Residue replacements in a nanobody directed at a YtzH-like protein

Target, a YtzH-like protein from Bacillaceae (possibly a single domain of it): MPLTYNDQLHIIRDLLQDHYTDCAGSPSECAQIERLAAHLIENGEIHEEVRNILTNINEYSHTGFSHQHLEEHISNHLPHLESWINTIQTHHPY

Starting binder, a nanobody (VHH) of 122 residues: QVQLVESGGGLVQPGGSLRLSCAASGRFSSDEIIDLMAWFRQAPGQGLEAVATIIEGIRSAYYADSVKGRFTISRDNSKNTLYLQMNSLRAEDTAVYYCAAGSFDPDSNQYWGQGTLVTVSS

Structure prediction before any mutation:
């Protein structure tokens, strides 16, 4: 699909925003966030600070996919989610 | 194998509404990963723009900023049909709208419809 890397970054930001807002999610969402983050890490056009947090986002979603208490996992990461969302918006605004 | 056919385009006045449909027929090859469906548009003399995207396993759809709050993508799995409800249409929404299915990998196979023209004019 001809989604630009900005389109993909905004998709992952919106997914993280859903987790932050709802303090809830699903293993399927975690799997897609993990895939998307891993794909984006390899893109050379992404700002280095965003690439660094994509590594953290990838780990967060990987752990969340298999987590027995996903809502607890999300709740424990609310400050991280907020920081990651803001970092993406700062370097790759709409 | 898989064919995507768009319908529902036409001429509409500013502020009007249209609903685009994308009927999928046939079967994907067992070797293909198809985990997203999307509407793209191309205005005359411009590149393709992703308008709305549904991703398998994700509850929320993604929208371009220019259409957020006005357009809604949805899918009826019983009919294998993707929809785009377009409300509050503006002249800048004038474009050929394409339905597509594929994955994030640009090297993977993709399926495209032929396009349906939407013209927003007084």

The site comprised the target's N-terminal M1, P2 and L3, helical residues from D7 to D22 and from S28 to H39, and the loop between those stretches. It mixed hydrophobic side chains (L3, I11, L15, L36) with acidic ones (D14, D18, D22, E29), the polar Q32 and the basic R35. Numbering is sequential along each chain and follows no antibody scheme. Below, residues belong to the binder unless marked as the target's.

Every structure and outcome here was computed, and none was measured in an assay. Each candidate was made from the running best and compared with it.

1. G102->E replaced a CDR3 glycine that only grazed target M1. Predicted binding was essentially unchanged, and the starting design remained the running best. E102 packed against target P2 and the pose shifted, with D35 gaining a hydrogen bond to target Q32 and S60 losing one to target D18. The gains and losses may have offset each other.

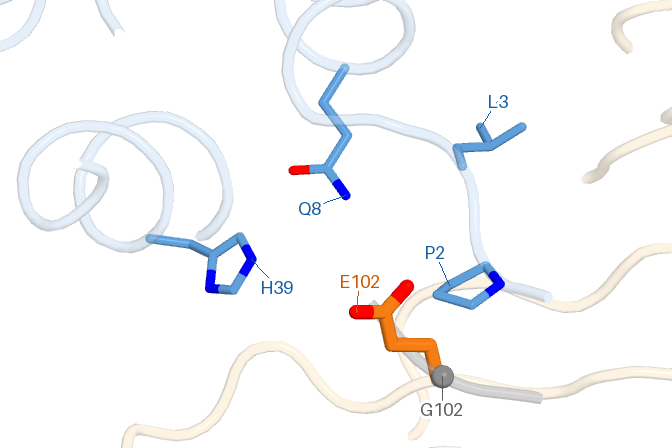
G102->E near target P2, L3, Q8 and H39, with the old binder laid onto the new pose (old side chain gray, new one orange, target residues blue). Only one of the repeated predictions is pictured each time, with dashes for its possible hydrogen bonds; the text counts only contacts that most of the models share.

2. L36->F altered a CDR1 leucine that rested on target M1. The replacement was predicted to leave binding about the same and was not kept. F36 reached target M1, P2 and L3, but F40 and A100 lost contact with target M1, suggesting that the ring mainly redistributed the packing around the N-terminus.

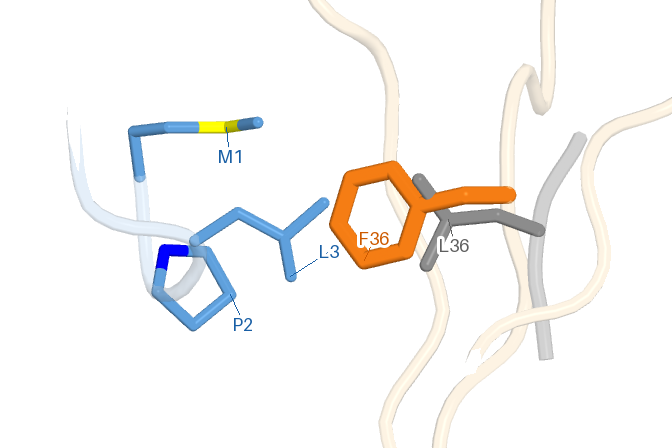
L36->F beside target M1, P2 and L3.

3. F104->W enlarged a CDR3 aromatic residue that lay against target L3 and L36. It was predicted to strengthen binding, and the candidate became the running best. W104 kept both contacts, extended to target Q8 and I11, and formed a hydrogen bond with target Q32. The indole probably suited this partly polar surface because it combines a broad hydrophobic face with a hydrogen-bond donor, which the phenyl ring lacks.

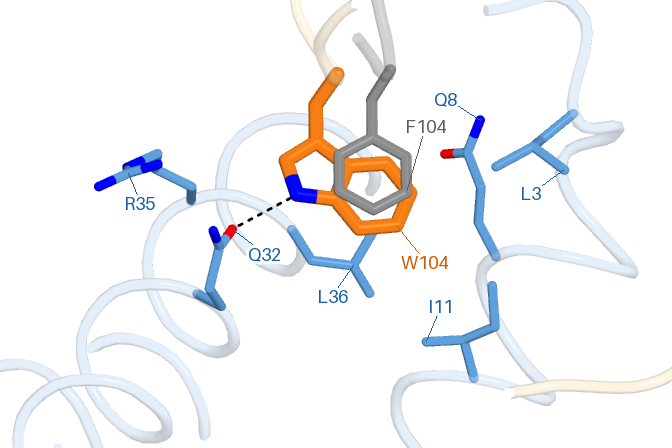
F104->W among target L3, Q8, I11, Q32, R35 and L36.

4. I58->N/R59->N/G102->E/W104->T changed CDR2 and CDR3 together. I58 had contacted target L15, E29 and Q32, while R59 had formed salt bridges with target D22 and E29 and a hydrogen bond to the backbone of target A24. G102 had grazed target M1, and W104 had made the contacts just described. Predicted binding was greatly diminished, and the candidate was dropped. It could not be placed reliably on the target. Losing hydrophobic bulk and charge pairing at once was a plausible cause, although no single replacement could be blamed.

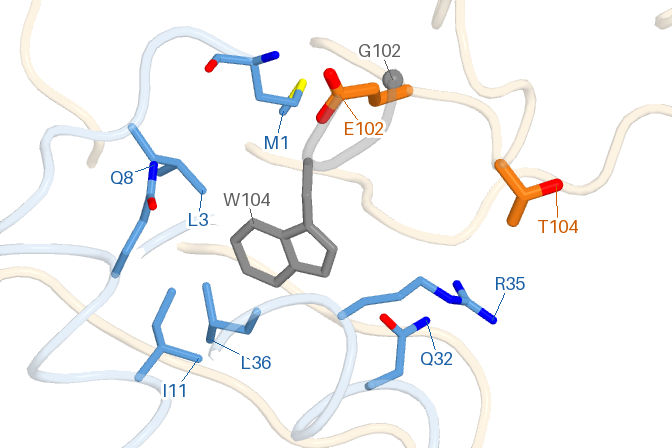
W104->T and G102->E, with the variant laid onto the earlier design's pose, near target M1, L3, Q8, Q32 and L36.

5. L36->I exchanged the CDR1 leucine on target M1 for its isomer. No appreciable change in binding was predicted, so leucine stayed. I36 contacted the same methionine, which suggested that the branching of the side chain mattered little here.

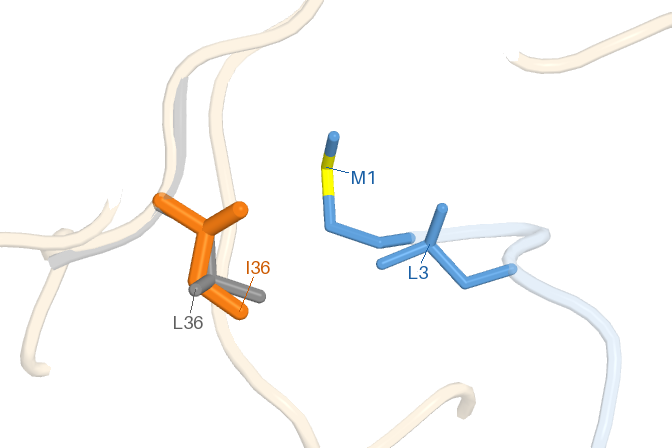
L36->I beside target M1 and L3.

6. I33->L altered a CDR1 residue in marginal contact with target R35. Predicted binding held level, and the running best stood. L33 was just as peripheral, as might be expected from its similar size and chemistry. Elsewhere, Y62 traded target H10 for target D14 and L15.

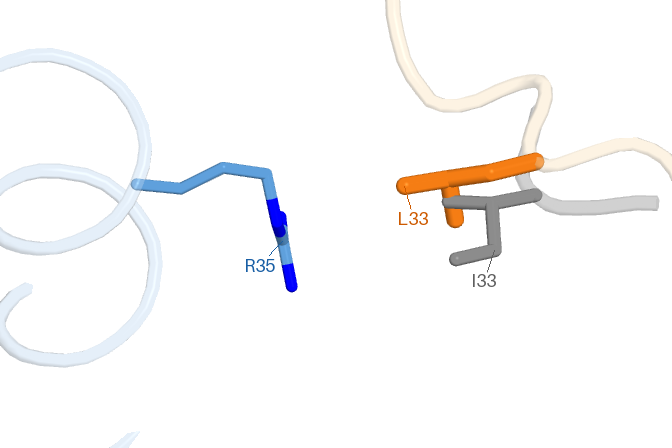
I33->L next to target R35.

7. I58->E put an acid at a CDR2 position that packed against target L15, E29 and Q32. The replacement was predicted to weaken binding and was discarded. E58 still touched target L15 and E29 but no longer target Q32, and its negative charge lay close to that of target E29. Repulsion between the carboxylates, together with a poorer match to the leucine, was the likely reason.

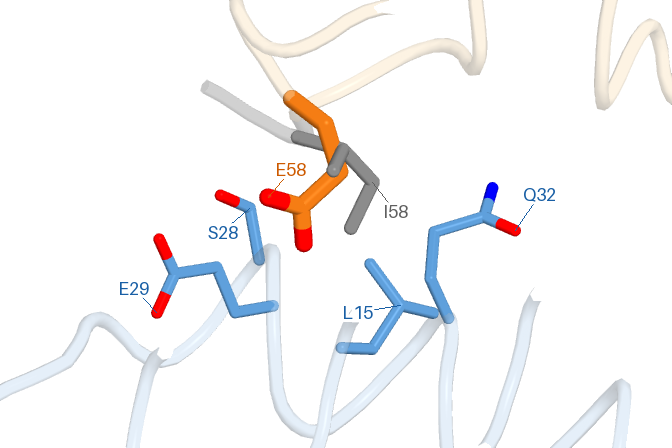
I58->E among target L15, S28, E29 and Q32.

8. Y62->Q removed a CDR2 ring that lay on target H10 and I11. Weaker binding was predicted, and tyrosine was retained. Q62 touched only target I11, and W104 lost its packing against target L3 and I11. Although some contacts formed elsewhere, the flexible amide probably covered the helix less well than the flat ring had.

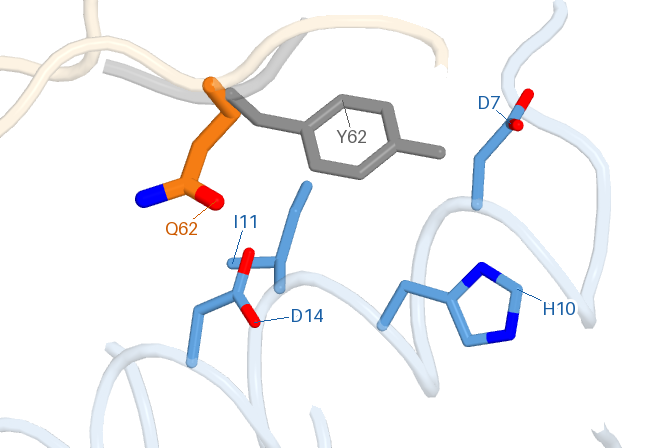
Y62->Q facing target D7, H10, I11 and D14.

9. L36->Y replaced the CDR1 leucine that contacted target M1. This was predicted to boost binding and was carried forward alongside W104. Y36 spanned target M1, P2 and L3, I33 settled against target R35, and Y62 reached target D14 and L15, although R59 lost its salt bridges. Phenylalanine had reached the same N-terminal residues without benefit, so the hydroxyl group appeared to matter. The contacts did not reveal how.

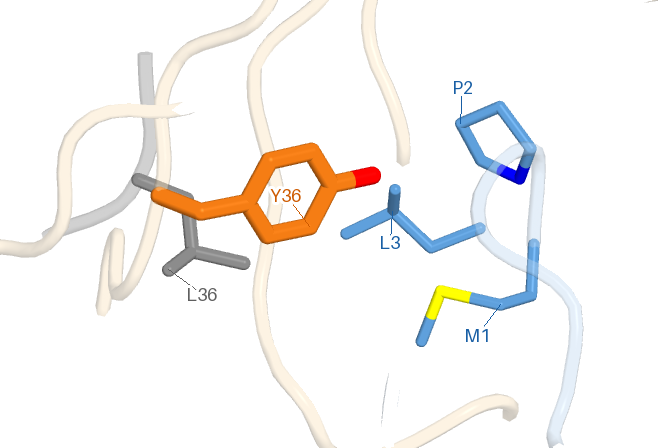
L36->Y beside target M1, P2 and L3.

10. D35->H/W104->N/D105->S/Q110->S involved CDR1 and CDR3. D35 had formed a salt bridge with target R35, and both D35 and W104 had hydrogen-bonded to target Q32. In this running best, W104 lay against target L3, Q8, R35, L36 and H39, D105 against target H39, and Q110 against target M1 and P2. The combination was predicted to weaken binding sharply and was rejected. N104 hydrogen-bonded to target Q32 and R35 but packed only against target M1, and the other new residues made scant contact. Polar bonds apparently could not make up for the lost packing and the D35 salt bridge, though the individual effects were not separable.

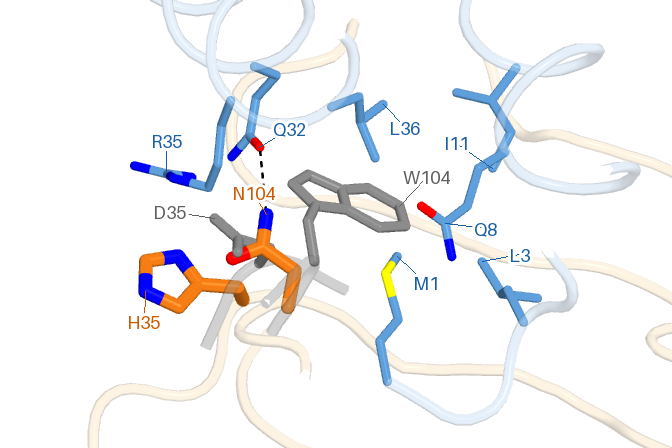
W104->N and D35->H near target M1, L3, Q8, Q32, R35 and L36.

11. E56->D/S60->Y/D105->L/P106->R spanned CDR2 and CDR3. E56 had made a backbone hydrogen bond to target Q32, and S60 had brushed target D18. D105 had rested on target H39, which P106 only grazed. The candidate was neutral for predicted binding and was not adopted. D56 kept the backbone bond, and Y60 covered target I11, D14 and L15 with a hydrogen bond to the aspartate. L105 met target R35, while R106 found no stable partner. Because Y62 lost target D14 and L15, the new tyrosine may largely have taken over its neighbor's role.

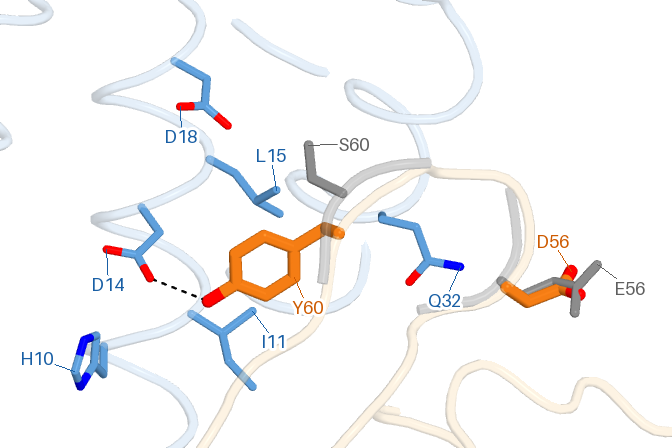
S60->Y and E56->D near target I11, D14, L15, D18 and Q32.

12. G57->F added a bulky side chain to a CDR2 glycine that lightly touched target S28. Predicted binding diminished, and glycine was kept. F57 only skimmed target S28 and Q32, while I58 lost target L15 and Q32 and Y36 lost target M1. The loop may have needed glycine's small size or backbone freedom to seat the adjacent residues.

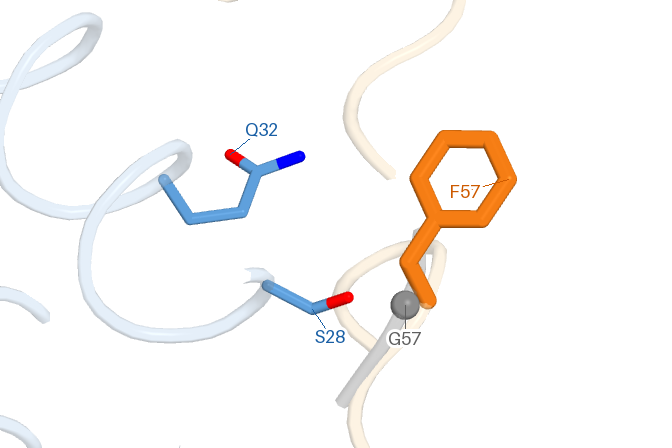
G57->F beside target S28 and Q32.

13. P106->L replaced a CDR3 proline at the edge of target H39. Binding was predicted to be much as before, and the running best was unchanged. L106 packed against target L3 and Q8, but Y36 lost target M1 and I58 lost target L15, so the added contact may have been cancelled elsewhere.

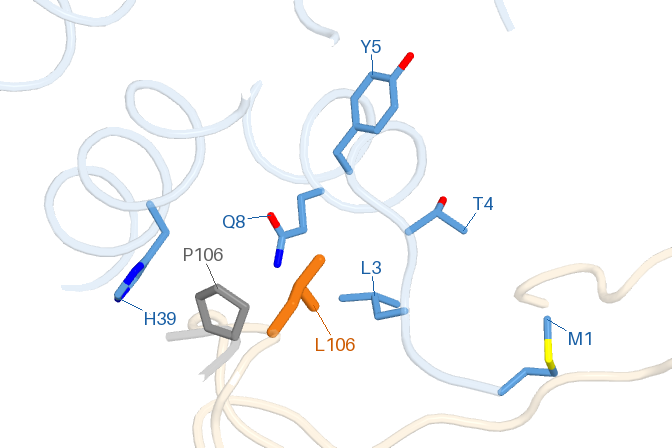
P106->L near target M1, L3, Q8 and H39.

14. I58->V/D107->N/N109->P/Q110->S combined one CDR2 replacement with three in CDR3. I58 had touched target L15, E29 and Q32, and Q110 had touched target M1 and P2, whereas D107 and N109 had no consistent partners. Predicted binding was about equal, and the set was not carried forward. V58 retained only target L15, and none of the new CDR3 residues engaged the target steadily. The lost contacts were perhaps minor, unless the replacements compensated for one another.

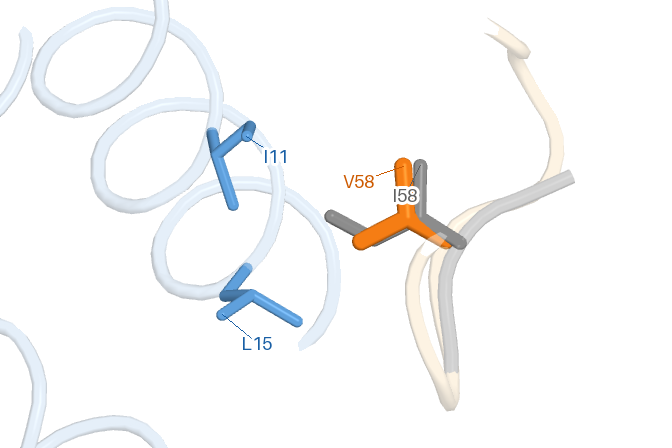
I58->V near target I11 and L15, with the old binder laid onto the new pose.

15. Q110->N shortened the CDR3 amide that rested on target M1 and P2. It made little difference to predicted binding, and glutamine remained. N110 kept only a faint contact with target P2, supporting the inference that packing from this position was dispensable.

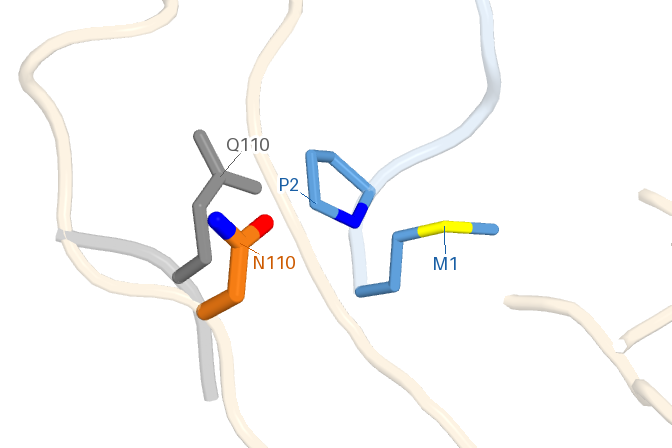
Q110->N beside target M1 and P2.

16. E56->D shortened the CDR2 acid that made a backbone hydrogen bond to target Q32. The replacement was predicted neither to boost nor to diminish binding and was set aside. D56 only brushed target Q32, suggesting that neither that bond nor the longer side chain contributed much.

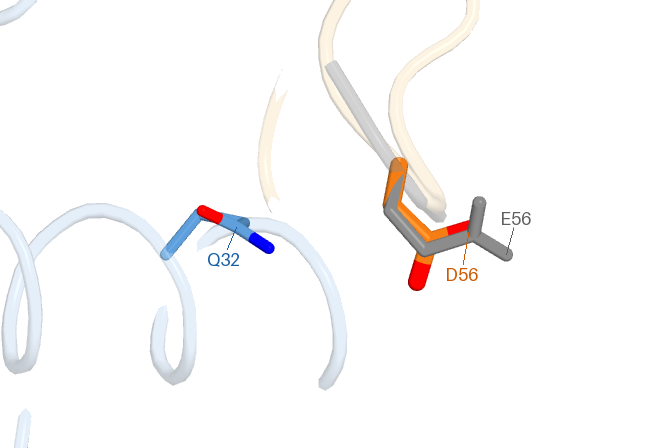
E56->D next to target Q32.

17. S29->F/I55->V/E56->D/I58->V changed one CDR1 residue and shortened three in CDR2. S29 had no lasting contact, I55 and the backbone of E56 had engaged target Q32, and I58 had touched target L15, E29 and Q32. Together these were predicted to strengthen binding, giving a new running best. Both valines preserved the isoleucines' contacts, D56 grazed target Q32, and F29 stayed without a steady partner. G57 gained a backbone hydrogen bond to target S28, and R59 gained a salt bridge with target D22 and a bond to the backbone of target A24. Smaller side chains may have let CDR2 settle more favorably, but no single replacement could be credited, and the contacts offered no role for F29.

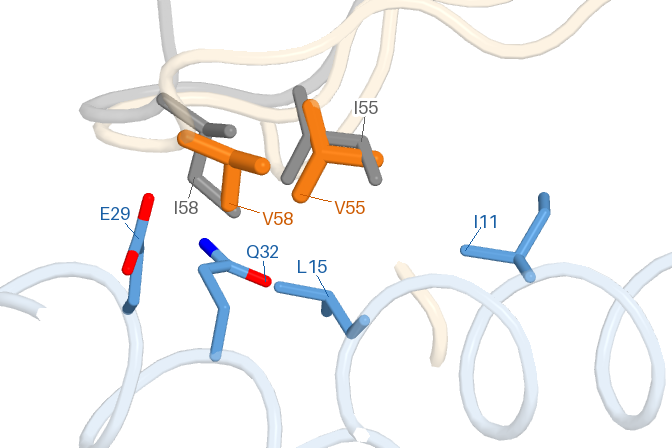
I58->V and I55->V among target I11, L15, E29 and Q32.

18. I33->W/D56->L/W104->F/Q110->Y involved all three CDRs. I33 had rested on target R35, D56 had grazed target Q32, and Q110 had touched target M1 and P2. W104 had contacted target L3, Q8, R35, L36 and H39 and hydrogen-bonded to target Q32. Binding was predicted to be much weaker, and the running best was retained. In a shifted pose, W33 stayed on target R35, L56 made a backbone hydrogen bond to target Q32, and Y110 had no stable contact. F104 packed against target M1, L3, Q32, R35 and L36 but lacked the hydrogen bond. Candidate 3 suggested that losing tryptophan contributed, although the other replacements may have added to the decline.

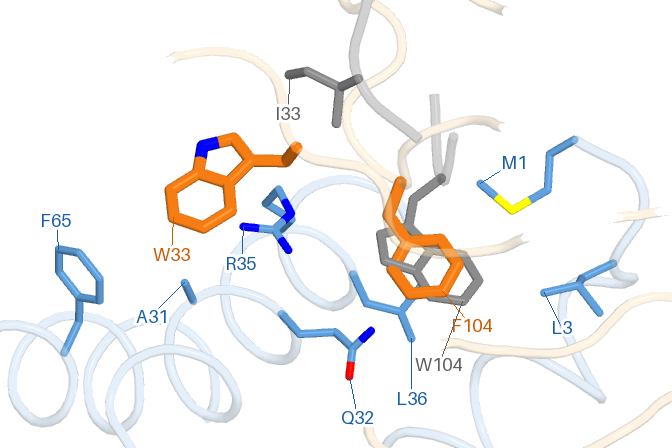
W104->F and I33->W near target M1, L3, Q32, R35 and L36.

The best design overall was candidate 17, which carried S29->F/L36->Y/I55->V/E56->D/I58->V/F104->W relative to the start. Its interface was modelled with confidence, and it was predicted to bind far more strongly than the starting design.

Final binder: QVQLVESGGGLVQPGGSLRLSCAASGRFFSDEIIDYMAWFRQAPGQGLEAVATIVDGVRSAYYADSVKGRFTISRDNSKNTLYLQMNSLRAEDTAVYYCAAGSWDPDSNQYWGQGTLVTVSS

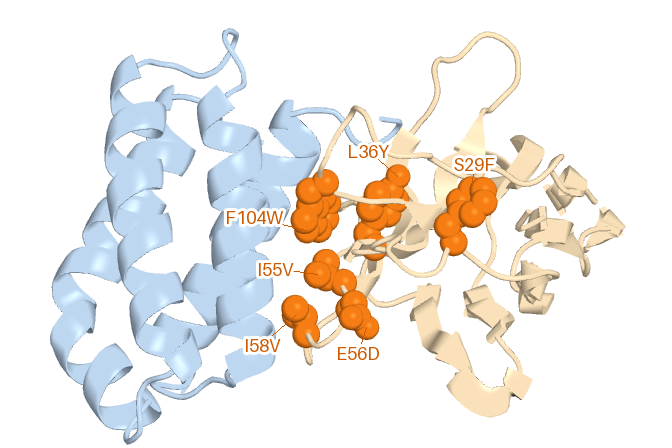
The whole final complex, with the target in pale blue, the binder in pale orange and the side chains that differ from the start as orange spheres.

For this target, the predictions favored aromatic side chains bearing a polar group at three positions. Tryptophan at 104 bridged target L3 and L36 and hydrogen-bonded to target Q32. It outperformed phenylalanine, and every candidate that removed it fared far worse, although always with other replacements present. Tyrosine at 36 covered the target's N-terminus and was preferred to leucine, whereas isoleucine and phenylalanine brought no gain. Tyrosine at 62, lying on the helix at target I11, was preferred to glutamine.

In CDR2, the predictions also favored glycine at 57 and compact aliphatic residues at 55 and 58, with the valines helping only as part of a set. The best model paired R59 with target D22 and E29, and D35 with target R35, although neither binder charge was tested alone. Framework F40 and W112 added packing at target P2. Conservative replacements at 33, 56 and 110 were tolerated, and extra contacts did not by themselves boost predicted binding. The predictions argued against an acid at 58 beside target E29, a bulky ring at 57, and small polar residues in place of the aromatics at 62 and 104.